# Tuning a minibinder along a strand and a hydrophobic patch

The target is an SMP-30/Gluconolactonase/LRE-like region domain-containing protein from Verrucomicrobiota, possibly just one domain of it.

Target sequence: MLNTDSGNVIAKIDISGDPDEIFYDSKYHRIYTLCGAGKINILDQIDPNTYAVSTKIDTKDGARTGLFVPERQALFVAIPHRGSQDAEIREYKIE

Starting design, 73 residues: MRISVSREGNRMILTFSDGGPPPDLLYRIAAKFASAAYEESEEFRREAERRGVNIDDEAEKFRLFAELLIEAQ

Computed backbone of the complex, before any changes:
Amino acid sequence: MLNTDSGNVIAKIDISGDPDEIFYDSKYHRIYTLCGAGKINILDQIDPNTYAVSTKIDTKDGARTGLFVPERQALFVAIPHRGSQDAEIREYKIE
Amino acid sequence: MRISVSREGNRMILTFSDGGPPPDLLYRIAAKFASAAYEESEEFRREAERRGVNIDDEAEKFRLFAELLIEAQ
């Protein structure tokens, strides 16, 4: 887990999978990770220096990149074309 | 390639049929969508008028952004 004040890693205990992108939501003190295995992880702050996975959202295979847009409270996720899987861009509203 | 827009619950989904953009281009289009949700140029508004697209409908706005970006490649 990254400490947003100092850049030090404070805790990594509940990050599952091998995340490809990581975003910090300073409004709600949450971390969002995008995993190419088709998951978004939402990590809630347990204490000032510790975050743990509270929610997992299914995406699609290869959905490893995107952007967090605080003004919309949304993640935009890029899903690549793979065989019968069409390419997509998805807006996931996060409250 | 055909671009369609749909919703599933609170999610907006743009789907690129018939192959879609390569992964790097797909990410660049997503990045433009993220910024375009907060930026509308005079040129974009004029093009929407020419095509008869209602940019107050966010789904139609995103589809137009996607179409214009693809056409510019």

The binder's second strand pairs with a target strand, with Met12, Leu14 and Phe16 making backbone hydrogen bonds to the target's Glu91, Ile89 and Ala87. Its first helix covers a largely hydrophobic patch that includes target Leu67, Phe76, Ala78 and Ile89. From the third helix, Glu58 forms a salt bridge with target Arg72.

All structures and binding outcomes here are computed, not measured. Each variant is compared with the parent sequence, the best design up to that point.

## Tyr27Asp + Ala30Gln

Does Tyr27Asp + Ala30Gln make the binder less sticky?

Result: Yes, predicted binding is far weaker, with no reliable pose. In the first helix, Tyr27 rests on target Thr65 and Gly66, and Ala30 on Ile89. Putting polar groups against this patch may be costly.

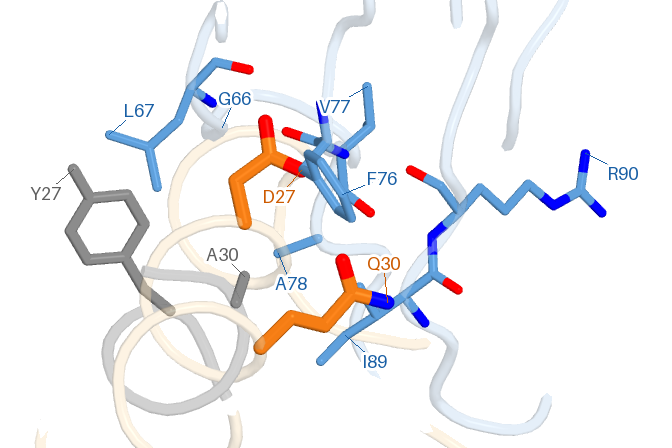
Tyr27Asp + Ala30Gln overlaid on the parent pose near target Gly66 and Ile89, with old side chains gray, new ones orange and target residues blue. Here and below, any dashes link polar atoms that lie close in one sampled model; the text counts only contacts that most of the models share.

## Phe16Tyr + Ile29Ala + Glu58Asp

Is Phe16Tyr + Ile29Ala + Glu58Asp a gain-of-binding variant?

Result: No, it loses much of its predicted binding and has no dependable placement. Phe16 and Ile29 both touch target Ile89. An added hydroxyl, lost hydrophobic bulk or a shorter reach toward target Arg72 could each contribute.

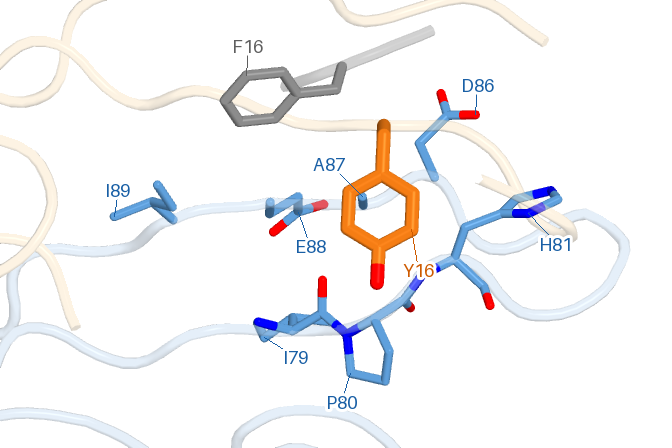
Phe16Tyr overlaid on the parent pose beside target Ala87, Glu88 and Ile89.

## Ala30Leu + Glu58Asp + Phe62Ile

Does Ala30Leu + Glu58Asp + Phe62Ile undermine what the parent sequence does well?

Result: Yes, severely, in a prediction that leaves the pose uncertain. Ala30's contact with target Ile89, Glu58's salt bridge and Phe62's packing against target Phe76 are all altered together, so no single substitution can be blamed.

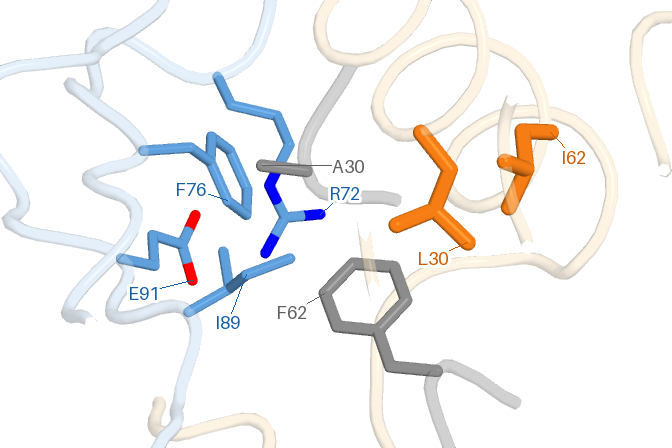
Ala30Leu + Phe62Ile near target Phe76 and Ile89.

## Met12Phe + Ile29Leu + Tyr38Leu

With Met12Phe + Ile29Leu + Tyr38Leu, does the binder become less sticky?

Result: Yes, it is predicted to be less sticky. Phe12 keeps the backbone bond to target Glu91 and adds packing there, while Leu29 still meets target Ile89. Loop residue 38 loses only a glancing touch on target Arg72, so the contacts do not readily explain the decline.

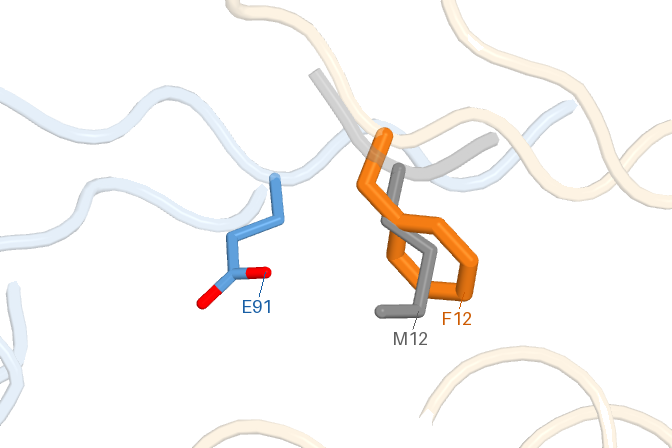
Met12Phe beside target Glu91.

## Gly20Trp + Leu26Tyr

Should Gly20Trp + Leu26Tyr count as a gain of binding?

Result: No, modelled binding falls sharply and no convincing pose emerges. Loop residue Gly20 grazes target Ala87, while Leu26 nestles against target Ala78, Ile79, Ala87 and Ile89. Large rings may not fit here.

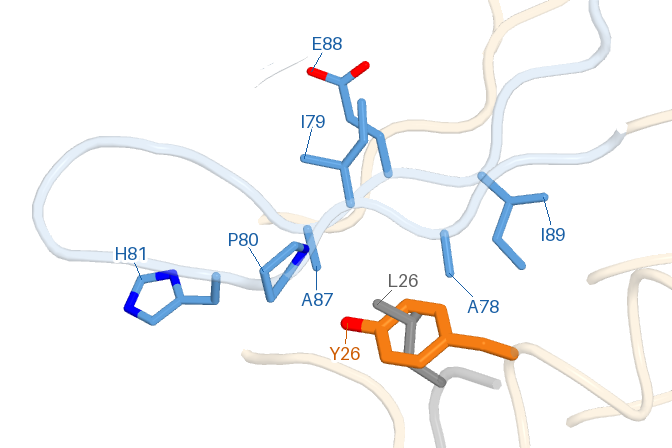
Leu26Tyr near target Ala78, Ala87 and Ile89.

## Met12Leu + Phe33Ile

Does Met12Leu + Phe33Ile undercut the parent sequence?

Result: No, it builds on it, improving predicted binding. Leu12 preserves the backbone bond to target Glu91. Ile33 keeps Phe33's contact with target Phe76 but gives up Ile89, and the binder's Ala31 now reaches target Leu67. The smaller side chain may let the helix settle differently, though neither substitution is tested alone. This variant becomes the parent sequence.

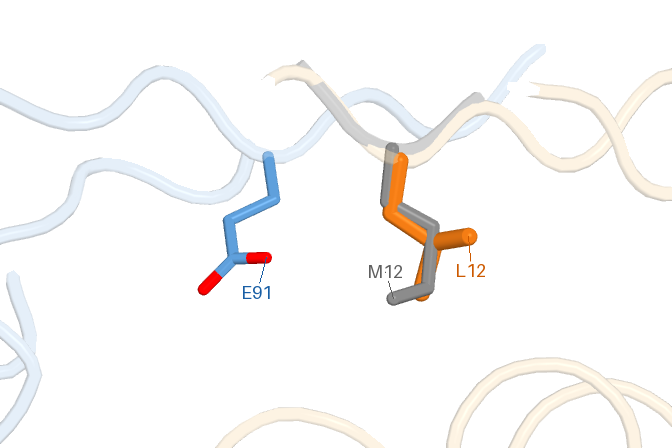
Met12Leu beside target Glu91.

## Ile33Leu + Ala34Tyr + Glu58Ile

Does Ile33Leu + Ala34Tyr + Glu58Ile leave the binder less sticky?

Result: Yes, far less in the prediction. Leu33 adds contact with target Ile89, but position 34 trades target Phe76 for Val69 and Glu71, and uncharged Ile58 cannot bridge to Arg72. The binder's Tyr27 and Ala31 also lose target Leu67, suggesting a less snugly seated helix.

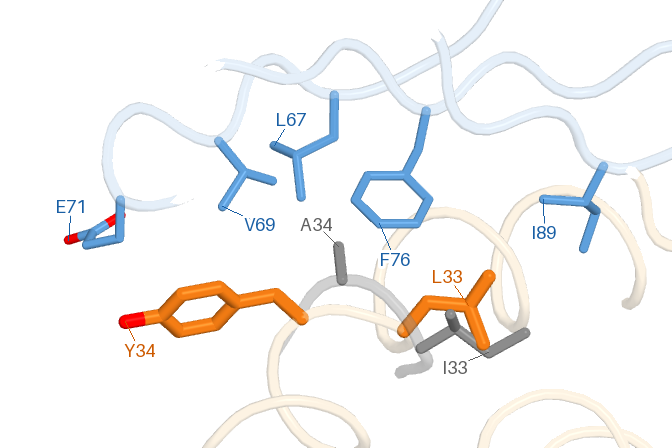
Ile33Leu + Ala34Tyr among target Val69, Glu71, Phe76 and Ile89.

## Asn10Ala + Ile13Met + Leu14Lys

Is Asn10Ala + Ile13Met + Leu14Lys a gain-of-binding variant?

Result: No, the predicted loss is large and the placement unresolved. Asn10 touches target Lys93, Ile13 lies against Glu88 and Arg90, and Leu14 pairs with Ile89. Lysine may bring an unwelcome charge beside that hydrophobic target residue.

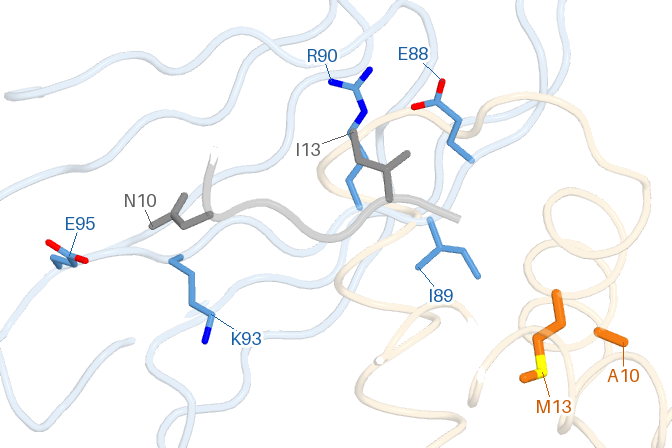
Ile13Met + Asn10Ala overlaid on the parent pose near target Glu88, Arg90 and Lys93.

## Pro21Asp + Ile33Ala

Does Pro21Asp + Ile33Ala undermine the parent sequence?

Result: Yes, predicted binding drops steeply, with no trustworthy pose. Alanine may be too small to replace Ile33 against target Phe76. Losing Pro21, which skims target Ala87, could also loosen the binder's loop.

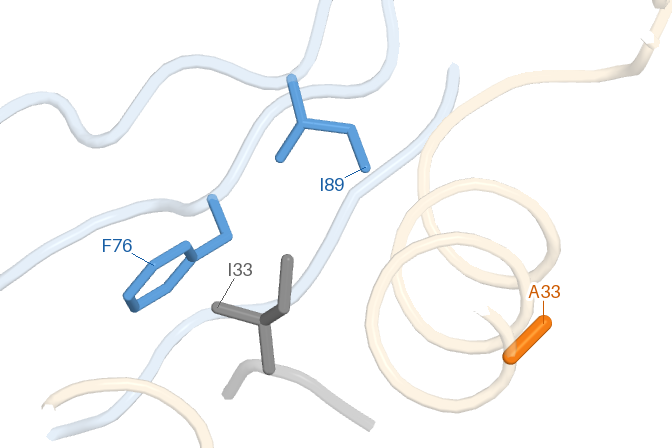
Ile33Ala overlaid on the parent pose near target Phe76 and Ile89.

## Leu14Tyr + Phe16Gln + Ala37Lys

With Leu14Tyr + Phe16Gln + Ala37Lys, is the binder less sticky?

Result: Yes, much less by prediction, and its position is uncertain. Both strand residues that pair with target Ile89 and Ala87 become more polar, plausibly spoiling nearby packing. Lys37 also puts positive charge where alanine touches the target's positive Arg72.

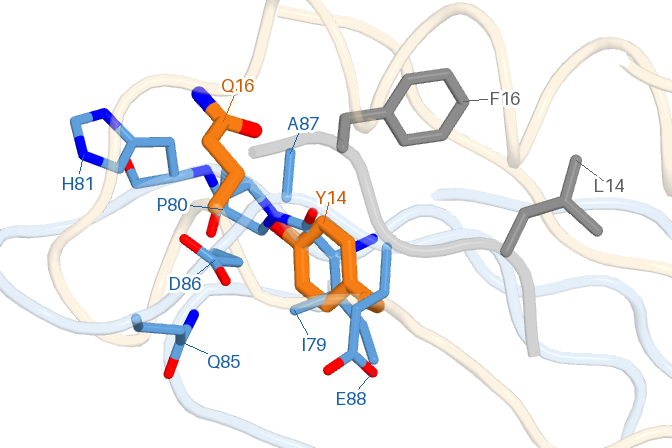
Phe16Gln + Leu14Tyr overlaid on the parent pose near target Ile79, Ala87 and Glu88.

## Leu26Asp + Tyr27Ile

Should Leu26Asp + Tyr27Ile be considered a gain of binding?

Result: No, it is predicted to lose heavily and finds no firm pose. Aspartate probably buries a charge where Leu26 meets target Ala78 and Ile89. Isoleucine also removes the ring lying across target Thr65, Gly66 and Leu67.

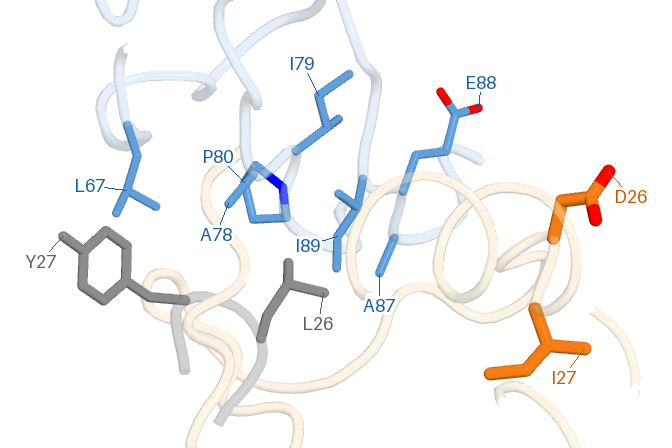
Leu26Asp + Tyr27Ile overlaid on the parent pose near target Leu67, Ala78 and Ile89.

## Glu8Phe + Tyr27Leu + Glu58Asp

Does Glu8Phe + Tyr27Leu + Glu58Asp erode what the parent sequence does well?

Result: Yes, the predicted setback is large. The pose shifts, and none of the new residues holds a consistent target contact. Gone are Glu8's light touch on target Arg90, Tyr27's packing and the bridge from Glu58 to target Arg72. Aspartate may be too short for that bridge, though it is never tested alone.

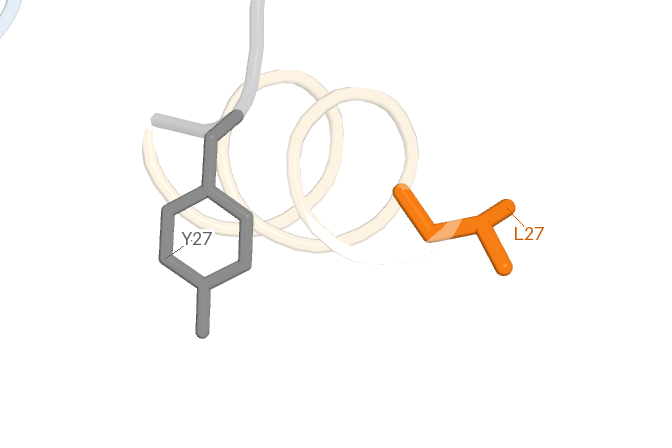
Tyr27Leu, with the old binder overlaid on the new pose and no target residue close enough to draw.

## Pro21Arg + Tyr38Gln

Does Pro21Arg + Tyr38Gln make the binder less sticky?

Result: Yes, predicted binding is far weaker, without a credible pose. In this parent sequence, Tyr38 lies against target Val69 and Glu71. Losing its ring, or the stiffness of Pro21 near target Ala87, may unsettle the binder's loops.

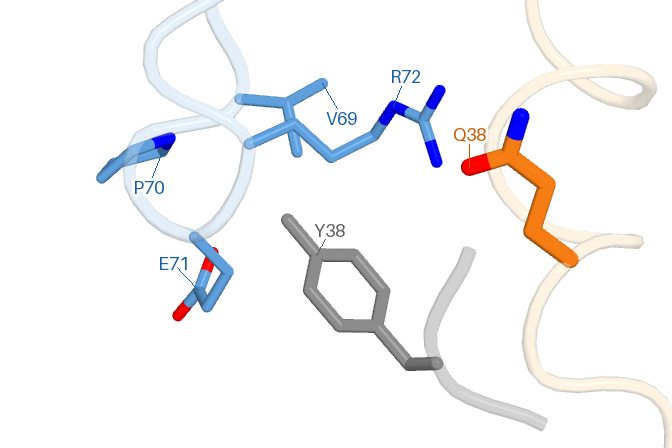
Tyr38Gln overlaid on the parent pose near target Val69 and Glu71.

## Tyr27Glu + Ala30Leu + Ala36Gly

Is Tyr27Glu + Ala30Leu + Ala36Gly a gain-of-binding variant?

Result: Yes, it gains predicted binding. Where Ala30 touches only target Ile89, Leu30 also reaches Gly66, Leu67, Phe76, Val77 and Ala78. Glu27 gives up some of tyrosine's packing but hydrogen-bonds to target Thr65, and Gly36 newly brushes target Arg72. Along the strand, Asn10 gains hydrogen bonds to the backbone of target Lys93, and Leu14 packs against target Ile89.

Filling the hydrophobic patch plausibly helps. Yet Leu30 also appears in an earlier, much weaker variant, so its neighbors probably matter. All three substitutions join the parent sequence.

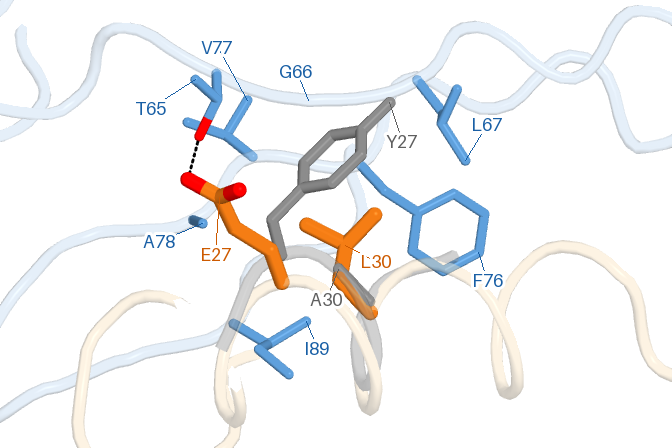
Ala30Leu + Tyr27Glu against target Thr65, Leu67, Phe76 and Ile89.

## Glu27Tyr + Leu30Tyr + Gly36Ala

Does Glu27Tyr + Leu30Tyr + Gly36Ala undermine the parent sequence?

Result: Yes, greatly, and the prediction settles on no clear pose. With positions 27 and 36 reverted, this variant differs from the previous parent only by tyrosine instead of alanine at 30. That ring is probably too bulky or polar for the patch leucine fills.

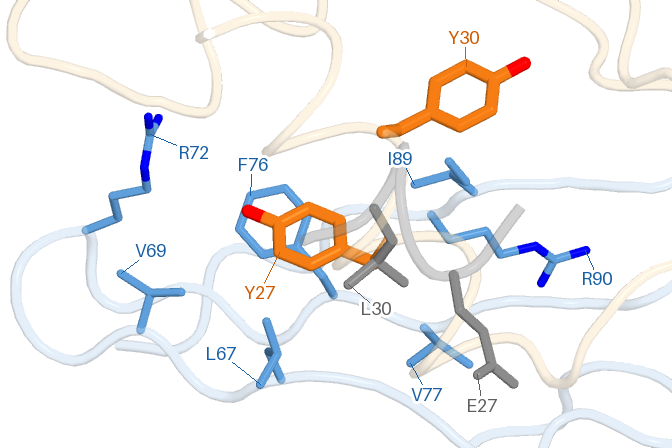
Leu30Tyr + Glu27Tyr overlaid on the parent pose near target Leu67, Phe76 and Ile89.

## Leu12Lys + Ile13Val + Ala34Ser

With Leu12Lys + Ile13Val + Ala34Ser, does the binder become less sticky?

Result: Yes, it is modelled as less sticky. Lys12 adds a salt bridge to target Glu91, and Val13 and Ser34 keep their predecessors' contacts. However, Leu14, Leu26 and Leu30 lose target Ile89, Ala87 and Leu67, respectively. The new charge pair apparently cannot offset looser packing.

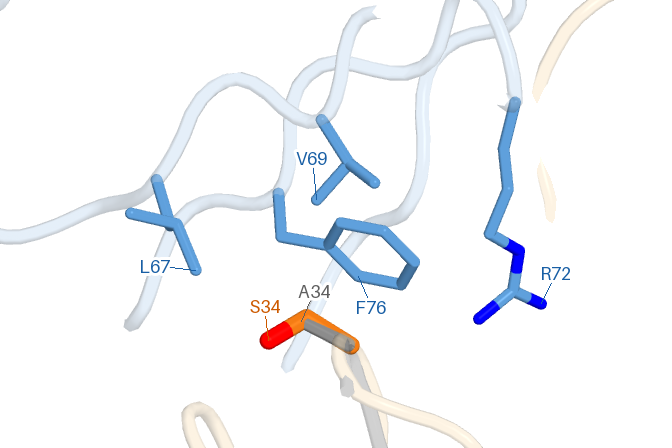
Ala34Ser near target Arg72 and Phe76.

## Asn10Phe + Glu27Tyr + Ser35Tyr

Should Asn10Phe + Glu27Tyr + Ser35Tyr count as a gain of binding?

Result: No, expected binding falls a long way and the pose is unreliable. Aromatic rings replace the side chains that hydrogen-bond to target Lys93 and Thr65, as well as a serine grazing target Arg72. Lost bonds and crowding are both possible causes.

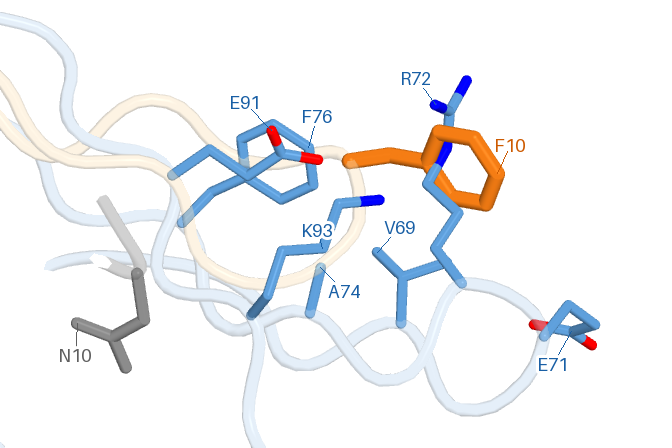
Asn10Phe overlaid on the parent pose near target Glu91 and Lys93.

## Arg11Ile + Leu14Val

Does Arg11Ile + Leu14Val undercut the parent sequence?

Result: Yes, predicted binding weakens. Ile11 removes a positive charge near target Arg90 and packs against it while retaining Tyr92. Shorter Val14 keeps its backbone bond but loses side-chain contact with target Ile89. That loss, along with Leu26's contact to target Ala87 and Ala34's bond to target Arg72, may outweigh the reduced repulsion.

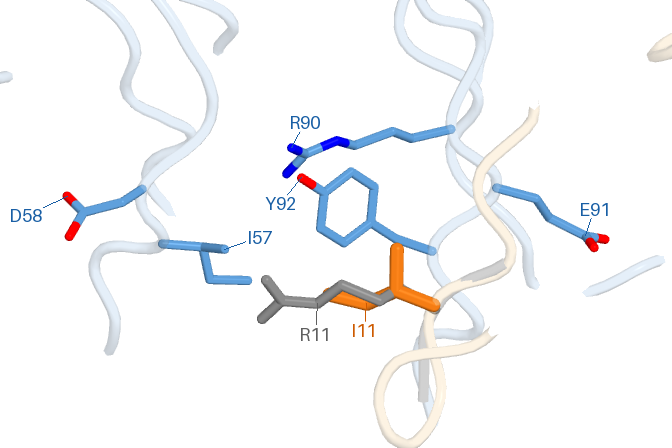
Arg11Ile beside target Arg90 and Tyr92.

## Leu12Lys + Leu14Met

Does Leu12Lys + Leu14Met leave the binder less sticky?

Result: Yes, it is predicted to bind less well. Both backbone bonds survive, but Lys12 forms no salt bridge here and Met14 does not pack against target Ile89. The binder's Glu39 and Glu58 also lose their bridges to target Arg72. Leucine's shape may suit position 14 better.

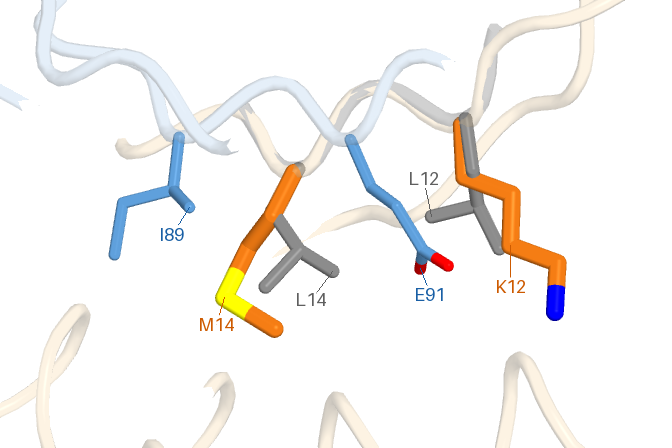
Leu14Met + Leu12Lys beside target Ile89 and Glu91.

## The final design

The best design carries Met12Leu + Tyr27Glu + Ala30Leu + Phe33Ile + Ala36Gly. It has a confidently modelled interface and is predicted to bind far better than the starting design.

Final sequence: MRISVSREGNRLILTFSDGGPPPDLLERILAKIASGAYEESEEFRREAERRGVNIDDEAEKFRLFAELLIEAQ

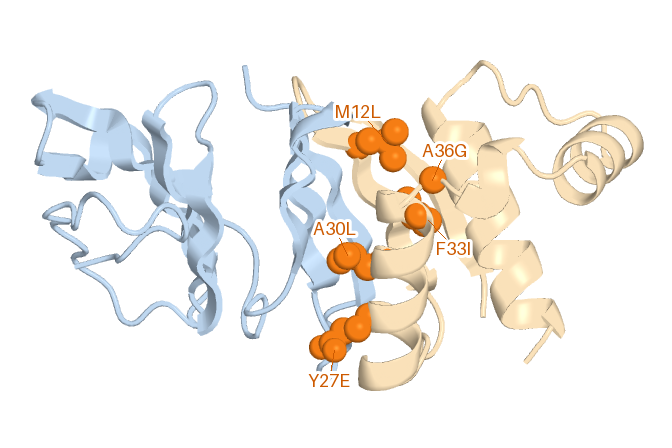
The final complex, with the target pale blue, the binder pale orange and side chains that differ from the start as orange spheres.

## What this target wants

Because the substitutions come in groups, these preferences are inferences. The predictions favor a binder strand paired with the target from Ala87 to Lys93, with hydrogen-bonding Asn10, leucines at 12 and 14, and Phe16 covering target Ala87 and Ile89.

On the helix, they favor medium-sized aliphatic side chains: Leu26, Ile29 and Leu30 around target Ile89, and Ile33 beside a small Ala34 on target Phe76, which the binder's Phe62 also covers. Polar partners suit the rim, with Glu27 at target Thr65 and Glu39 and Glu58 at target Arg72.

The predictions disfavor variants that put tyrosine at 26, 30 or 34, place charge at 14 or 26, shorten or neutralize Glu58, or replace Pro21. Above all, they argue against giving up snug hydrophobic packing in exchange for a better-looking charge interaction.